Mutations in a minibinder against a FAS1 domain-containing protein from Cytophagales

Target sequence: MKKQLLSLAGAFALTLALASCGNDKPAETATTADATTTNPADSMAAMGGDSARMAKPGGVMVDGVAMTADKDIVDNAAAATSVSTLVSLVKQAGLVETLKGTGPFTVFAPTNAAFGKLPKAAVAALTAPANAAKLKGVLTYHVIAGRLLAADLKDGQELTTVNGEKLKVMVKDGKVMVGNGKDAPATVQIADVISKNGVTHVIDGVLLPLAK

Starting binder sequence: SLLYSGKYKSKEEMLEAMLEEYEEVEREYKRLLREGKGSEEEIRAYEERLSQMEFYILRFYFKYLN

Backbone model:
């Protein structure tokens, strides 16, 4: 066991200078043009808040809780009971600080039901404390550096994961699926969960890299 | 001839056999820990074997039954 602890060393050098500028750039300038062109409809729209913020602040509902853009990926996931197994594994693998980083990150998050399909020994492969180093490789296969909304995911696209392995995208019948290209893919159940440091897509299966 | 070539008739049957073997090894490992027997090397060998079986079963499940 001790001899295999080196497999993921250095994969998390967070030297990525990601453009994590706030997406809260209000469009106030639309109403500051000319006093004679300002009308009640423009004033109401500007005074009622920013239209760009309306697309984000309510957030996607997960387990009856609104996932808000003012929380990071880990905090939003911790509030969603259906992904509590994933949150526990992220903590066990020592990835909390990484996923609370600047990002942006895109995370494909399996539900507890996705883990519940696995036989006991397969669950132990992911959850046993002795397997924490290998777990980190599996979890980082679920993470992409960058912000990818469901609309950014195109059929046939390959994504390079933080693990370094490729994740393949399939889009069929309006559903986005991701996988390693050889196993049955996972389907996105809840897309575009926005956090301040990235995007989460809730999936119905666990992703397993081919190489280990 | 058919029996040896068809020892397991389905991938589900193969998985069940792998799980039975895993549980046997796990029981032996837990017994060694409970009784305070076994050298550090023997305990580590069981842990490595269990880990290998766990990952093999995980990959088998994803390839054939997922």
């Amino acid at each position: 066991m001790k001899k295999q602890l080196l497999s993921l060393a250095g994969a998390f050098a967070l030297t990525l200078a990601l453009a994590s500028c706030g997406n809260d750039k209000p469009a106030e300038t639309a109403t500051t043009a000319d006093a004679t062109t300002t009308n009640p409809a423009d004033s109401m729209a500007a005074m009622g808040g920013d239209s760009a913020r309306m697309a984000k602040p309510g957030g996607v509902m997960v387990d009856g809780v609104a996932m808000t853009a003012d929380k990071d990926i880990v905090d939003n996931a911790a509030a969603a009971t259906s992904v509590s197994t994933l949150v526990s594994l992220v903590k066990q693998a020592g990835l909390v600080e990484t996923l609370k980083g600047t990002g942006p990150f895109t995370v494909f998050a399996p539900t507890n039901a996705a883990f519940g399909k696995l036989p006991k020994a397969a669950v132990a492969a992911l959850t046993a404390p002795a397997n924490a180093a290998k777990l980190k490789g599996v979890l980082t296969y679920h993470v992409i550096a960058g912000r990818l909304l469901a609309a950014d995911l195109k059929d046939g696209q390959e994504l390079t994961t933080v693990n370094g392995e490729k994740l393949k995208v399939m889009v069929k019948d309006g559903k986005v699926m991701v996988g390693n290209g050889k196993d049955a893919p996972a389907t996105v159940q809840i897309a575009d969960v926005i956090s301040k440091n990235g995007v989460t897509h809730v999936i119905d299966g666990v992703l397993l890299p081919l190489a280990k | 001839s058919l029996l040896y070539s068809g020892k397991y008739k389905s991938k589900e049957e193969m998985l069940e056999a792998m799980l039975e073997e895993y549980e046997e090894v796990e029981r032996e490992y837990k017994r060694l820990l409970r009784e305070g027997k076994g050298s550090e090397e023997e305990i580590r060998a069981y842990e490595e074997r269990l880990s290998q079986m766990e990952f093999y079963i995980l990959r088998f499940y994803f390839k054939y039954l997922n």

All structures and outcomes here are computed predictions, not experimental measurements.

The first design carries Ser51Ala/Phe55Met in the binder's second helix. Ser51 hydrogen-bonds to the target's Asn131, and Phe55 lies against its Ala125, Asn131 and Lys134. The pair underperforms the starting design in silico. Ala51 only grazes the target, Met55 loses Ala125, and the binder shifts, breaking its Glu54 hydrogen bond to Asn131. Either mutation could be responsible.

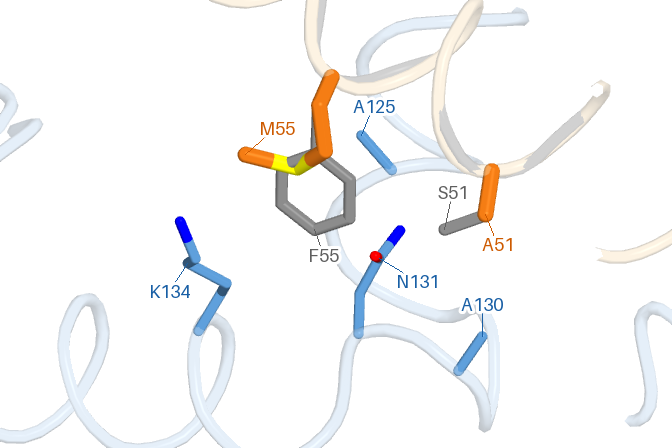
Ser51Ala/Phe55Met near the target's Ala125, Asn131 and Lys134, with old side chains gray, new ones orange and target residues blue. In every panel, a dashed line is a polar contact in that particular model; only those that persist from model to model count as bonds in the text.

Glu35Ser/Ser51Ala again removes the hydroxyl that bonds to the target's Asn131, and replaces a first-helix glutamate with no steady target contact. The modelled interface deteriorates. Ala51 bonds to Asn131 through its backbone, but the binder moves, losing the Glu54 hydrogen bond and a salt bridge from its Glu26 to the target's Lys120.

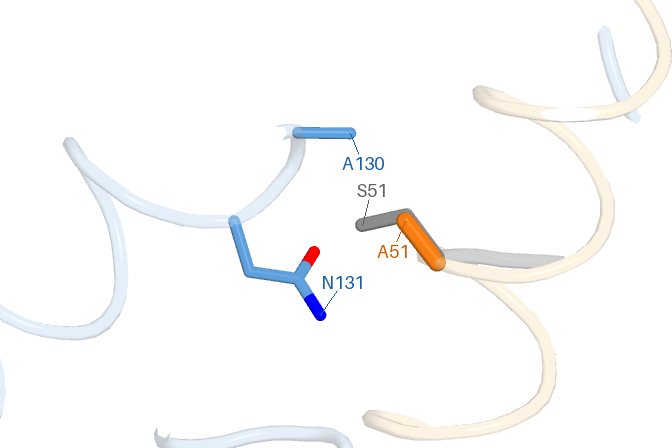
Ser51Ala beside the target's Ala130 and Asn131.

In Leu58Ile/Lys63Phe, the original leucine sits among the target's Ala122, Ala125, Leu126 and Leu208, while the lysine just reaches its Asp183. This is predicted to be severely damaging, and the binder cannot be placed reliably. Isoleucine's branch near the backbone may fit the hydrophobic patch poorly, and phenylalanine offers the aspartate no complementary charge.

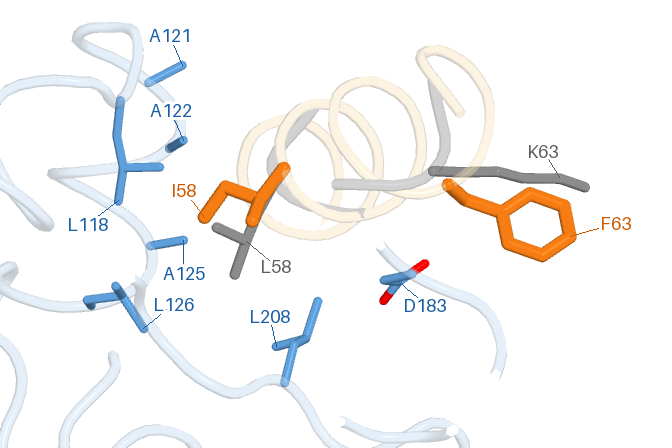
Leu58Ile/Lys63Phe with the target's Ala122, Leu126, Asp183 and Leu208.

Arg59Thr/Phe62Val alters two neighbors of the target's Leu208. Arg59 also hydrogen-bonds to the backbone of target Pro209, and Phe62 touches target Leu118 and Val206. Affinity is expected to fall sharply, with no dependable bound arrangement. Threonine is probably too short to replace arginine's bond, and both new residues are β-branched, which helices tend to disfavor.

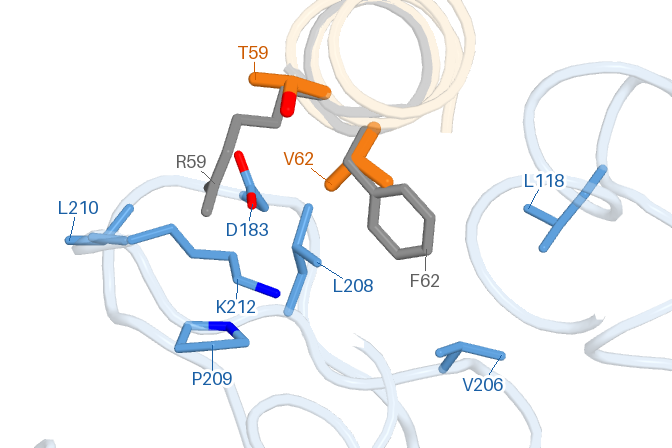
Arg59Thr/Phe62Val near the target's Leu118, Val206, Leu208 and Pro209.

Phe55Val/Leu58Tyr replaces the ring lying on the target's Ala125, Asn131 and Lys134, along with the leucine in the adjoining hydrophobic patch. The design underperforms badly in silico, and its position on the target is uncertain. Valine may leave a gap, while tyrosine may crowd the space that leucine fills.

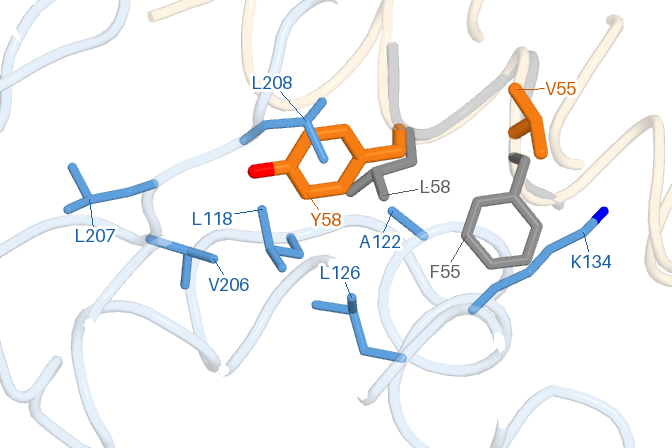
Phe55Val/Leu58Tyr with the target's Ala122, Leu126, Lys134 and Leu208.

Phe62Asn/Lys63Arg exchanges the ring contacting the target's Leu118, Val206 and Leu208, and the lysine at the edge of its Asp183. The change is predicted to boost binding greatly, and this becomes the best design so far. Asn62 hydrogen-bonds to the Val206 backbone and touches Asp183 and Leu208, while Arg63 forms a salt bridge with Asp183 and rests against target Lys182. The binder resettles, bringing its Leu58 onto Leu118. Polar partners appear to suit these target loops, though the two contributions cannot be separated.

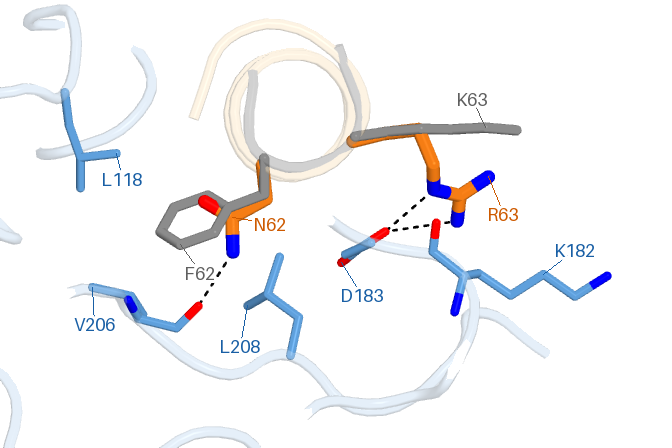
Phe62Asn/Lys63Arg among the target's Lys182, Asp183, Val206 and Leu208.

Built on that design, Glu42Leu/Arg63Asn changes a glutamate with no steady target contact and the arginine paired with the target's Asp183. The modelled interface deteriorates markedly. The binder adopts a different orientation, with Leu42 on target Val162 and Asn63 making no lasting contact. Losing the salt bridge is a plausible cause, although the new hydrophobic residue may also favor another placement.

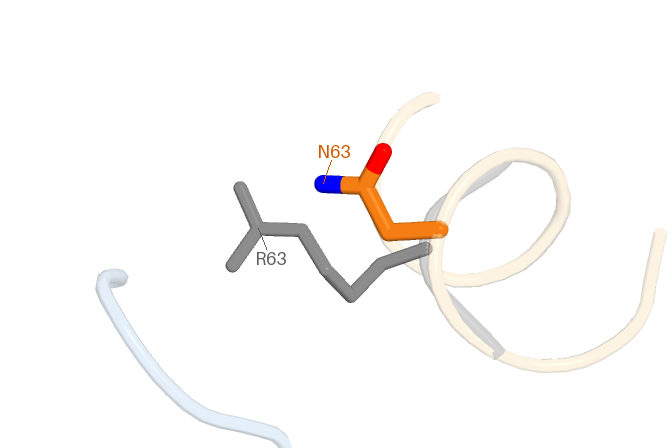
Close-up of Arg63Asn, with no target residue near enough to be drawn.

Leu58Ala/Arg63Tyr replaces the same arginine together with the leucine, which now touches the target's Leu118, Ala122, Ala125, Leu126 and Leu208. It is expected to reduce affinity greatly, and no reliable complex emerges. Alanine presumably leaves the hydrophobic patch underfilled, and tyrosine cannot form the salt bridge.

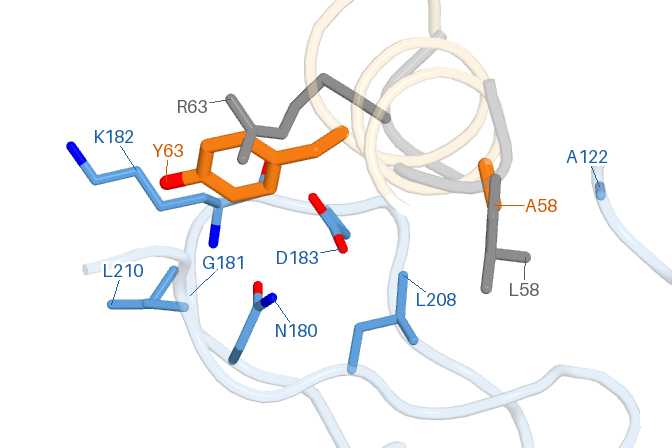
Leu58Ala/Arg63Tyr near the target's Ala122, Lys182, Asp183 and Leu208.

Of the residues changed in Glu48Asp/Glu54Met, Glu48 has no steady target contact, whereas Glu54 lies along the target's Ala121, Ala124 and Ala125 and hydrogen-bonds to its Asn131. The pair is predicted to be highly damaging, leaving the binding mode unresolved. Methionine keeps the bulk without the hydrogen bond, and aspartate may weaken the helix.

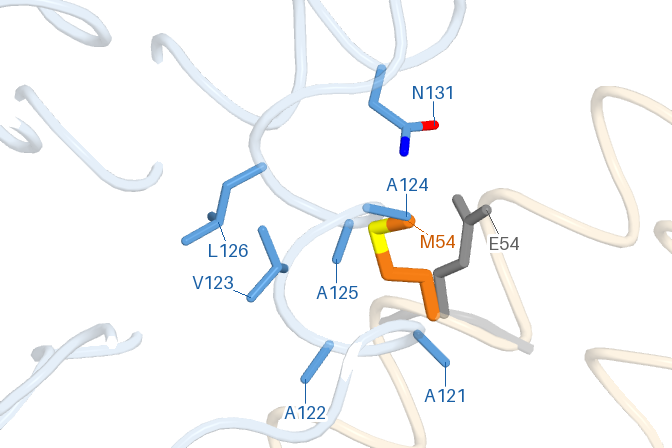
Glu54Met beside the target's Ala121, Ala124, Ala125 and Asn131.

Ser51Ala/Glu54Gly removes that glutamate's side chain and the serine hydroxyl, which at this stage bonds to the target's Asn131 and Lys134. It outperforms the best design so far in silico, and both mutations are carried forward. Ala51 makes a backbone hydrogen bond to Asn131, and Gly54 skims the target's alanines. The binder shifts so that its Phe55 gains target Val138 and its Ile57 gains target Pro119, at the expense of some other contacts. Since Ser51Ala appeared in two designs that fared worse, glycine may be what allows this seating, but neither mutation is tested alone.

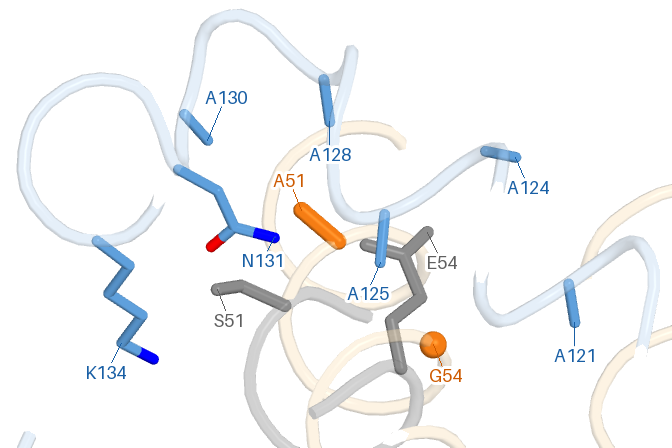
Ser51Ala/Glu54Gly with the target's Ala121, Ala125, Asn131 and Lys134.

Phe55Leu/Arg59Gln alters the ring now resting on the target's Ala125, Lys134 and Val138, and the arginine bonded to its Pro209 backbone. Binding is predicted to diminish substantially. Leu55 trades Val138 for Asn131, Gln59 loses the Pro209 bond, and the binder's Asn66 loses a hydrogen bond to target Lys117. Both replacements probably lack the necessary reach.

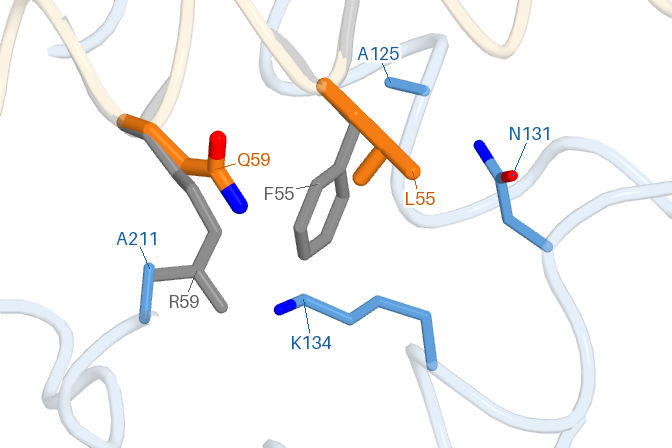
Phe55Leu/Arg59Gln near the target's Ala125, Asn131, Lys134 and Ala211.

Phe55Leu/Asn62Val pairs the same ring substitution with a change to the asparagine that bonds to the target's Val206 backbone and touches its Leu208. The design underperforms in silico. Val62 contacts Asp183 and Leu208 but has no side-chain group for hydrogen bonding. Leu55 again misses Val138, the Asn66 bond disappears, and the binder's Arg59 approaches the like-charged target Lys134. Any of these could contribute.

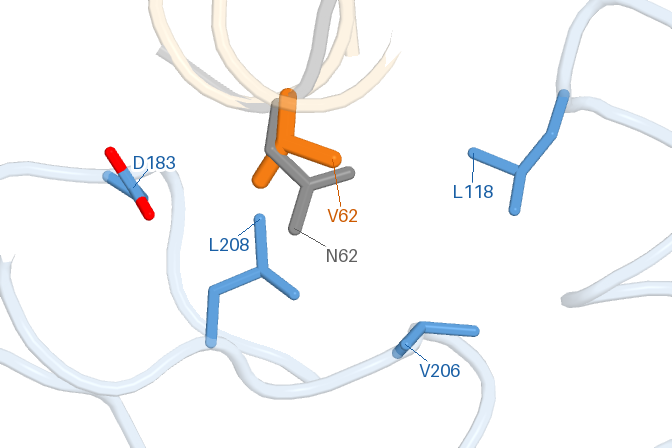
Asn62Val with the target's Leu118, Asp183, Val206 and Leu208.

Gly54Glu/Tyr61Gly restores glutamate where glycine skims the target's alanines. It also removes a tyrosine that covers the target's Lys117, Leu118 and Pro119 and hydrogen-bonds to the Lys117 backbone. The modelled interface deteriorates severely, and no trustworthy placement remains. Earlier designs dock with Glu54, so the lost tyrosine is the likelier cause, though glutamate may also obstruct the newer seating.

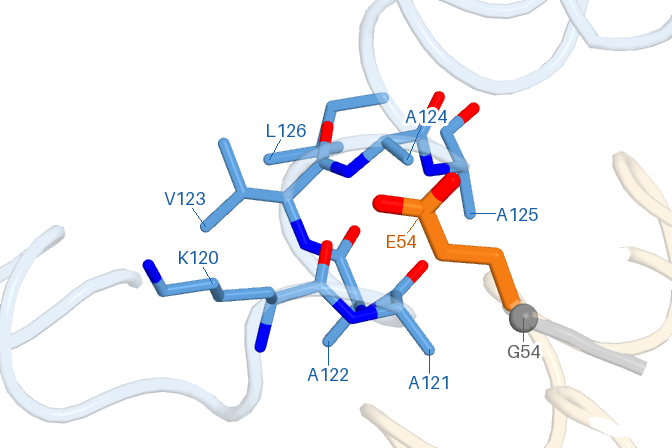
Gly54Glu against the target's Ala121, Ala122, Ala124 and Ala125.

In Phe55Asp/Ile57Tyr, the phenylalanine being replaced contacts the target's Ala125, Lys134 and Val138, and the isoleucine contacts its Pro119. A large reduction in affinity is expected, and the docking becomes uncertain. Aspartate puts a charge on largely nonpolar surface, which nearby Lys134 may not offset, and tyrosine may be too bulky beside the proline.

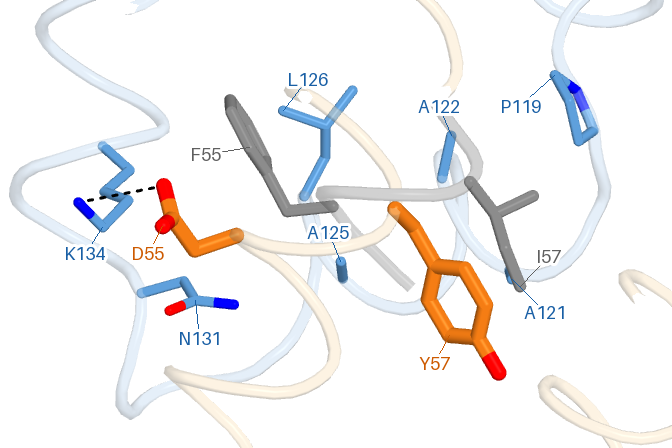
Phe55Asp/Ile57Tyr near the target's Pro119, Ala125 and Lys134.

Tyr22Leu/Glu47Lys changes a first-helix tyrosine resting on the target's Ala121 and reverses a charge with no steady target contact. This is predicted to be strongly damaging. Leu22 touches Ala121 and Ala125, and Lys47 reaches target Ala130, but the binder slides. Ala51 loses its backbone bond, Phe55 moves from Ala125 toward Pro209, and Ile57 leaves Pro119. With contacts both gained and lost, the size of the drop is not readily explained.

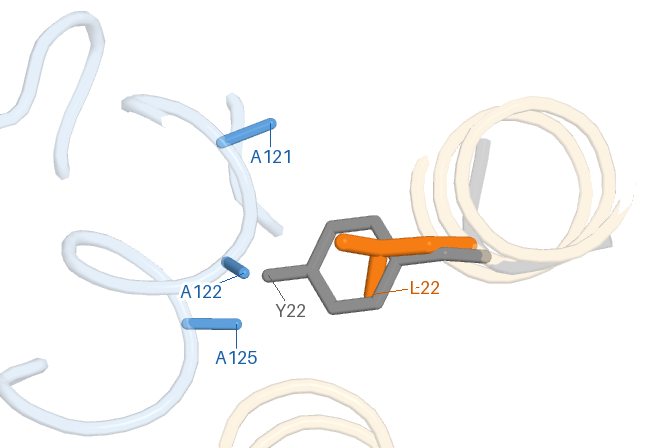
Tyr22Leu beside the target's Ala121, Ala122 and Ala125.

Glu21Asp/Phe55Trp shortens a glutamate that makes no steady target contact and enlarges the ring on the target's Ala125, Lys134 and Val138. The pair is predicted to be tolerated, with essentially no change, and is not carried forward. Trp55 keeps those contacts and adds target Leu126 and Asn131, while Asp21 stays clear. The site seems to accommodate a larger aromatic residue without an evident net gain.

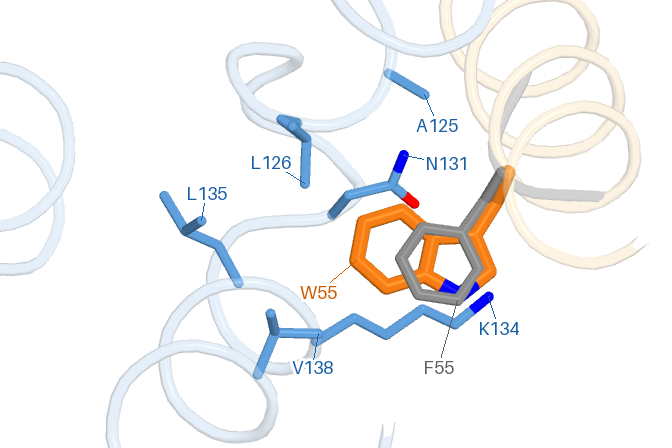
Phe55Trp among the target's Ala125, Leu126, Asn131, Lys134 and Val138.

The best design overall carries Ser51Ala/Glu54Gly/Phe62Asn/Lys63Arg. It far outperforms the starting design in silico, and its interface is predicted with confidence.

Final binder sequence: SLLYSGKYKSKEEMLEAMLEEYEEVEREYKRLLREGKGSEEEIRAYEERLAQMGFYILRFYNRYLN

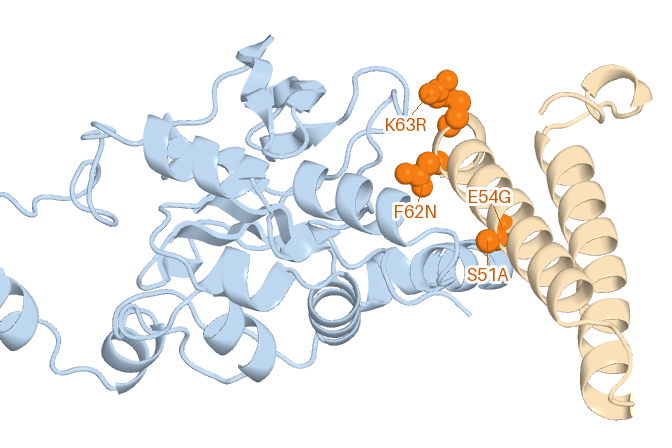
The final complex, with the target pale blue, the binder pale orange and side chains that differ from the start as orange spheres.

The predictions favor a binder helix with a hydrophobic center and polar contacts at either side, although paired mutations leave each position's role an inference. At the center, the binder's Leu58 fills the patch formed by the target's Leu118, Ala122, Leu126 and Leu208. A large aromatic residue at binder position 55, phenylalanine or tryptophan, spans target Ala125, Lys134 and Val138. The binder's Tyr61 covers target Lys117 to Pro119, with binder Leu15, Leu19 and Ile57 also meeting Pro119 and Tyr22 meeting Ala121.

On one side, the small Ala51 and Gly54 are favored together against the target's Asn131 and alanine-rich helix. On the other, the binder's Arg59 and Asn62 bond to the target backbone at Pro209 and Val206, Arg63 pairs with Asp183, and Asn66 bonds to Lys117. The predictions argue against replacing Leu58 with isoleucine, alanine or tyrosine, placing nonaromatic residues at 55, removing the rings at 22 or 61, shortening Arg59, putting valine at 62, or giving up the positive charge at 63.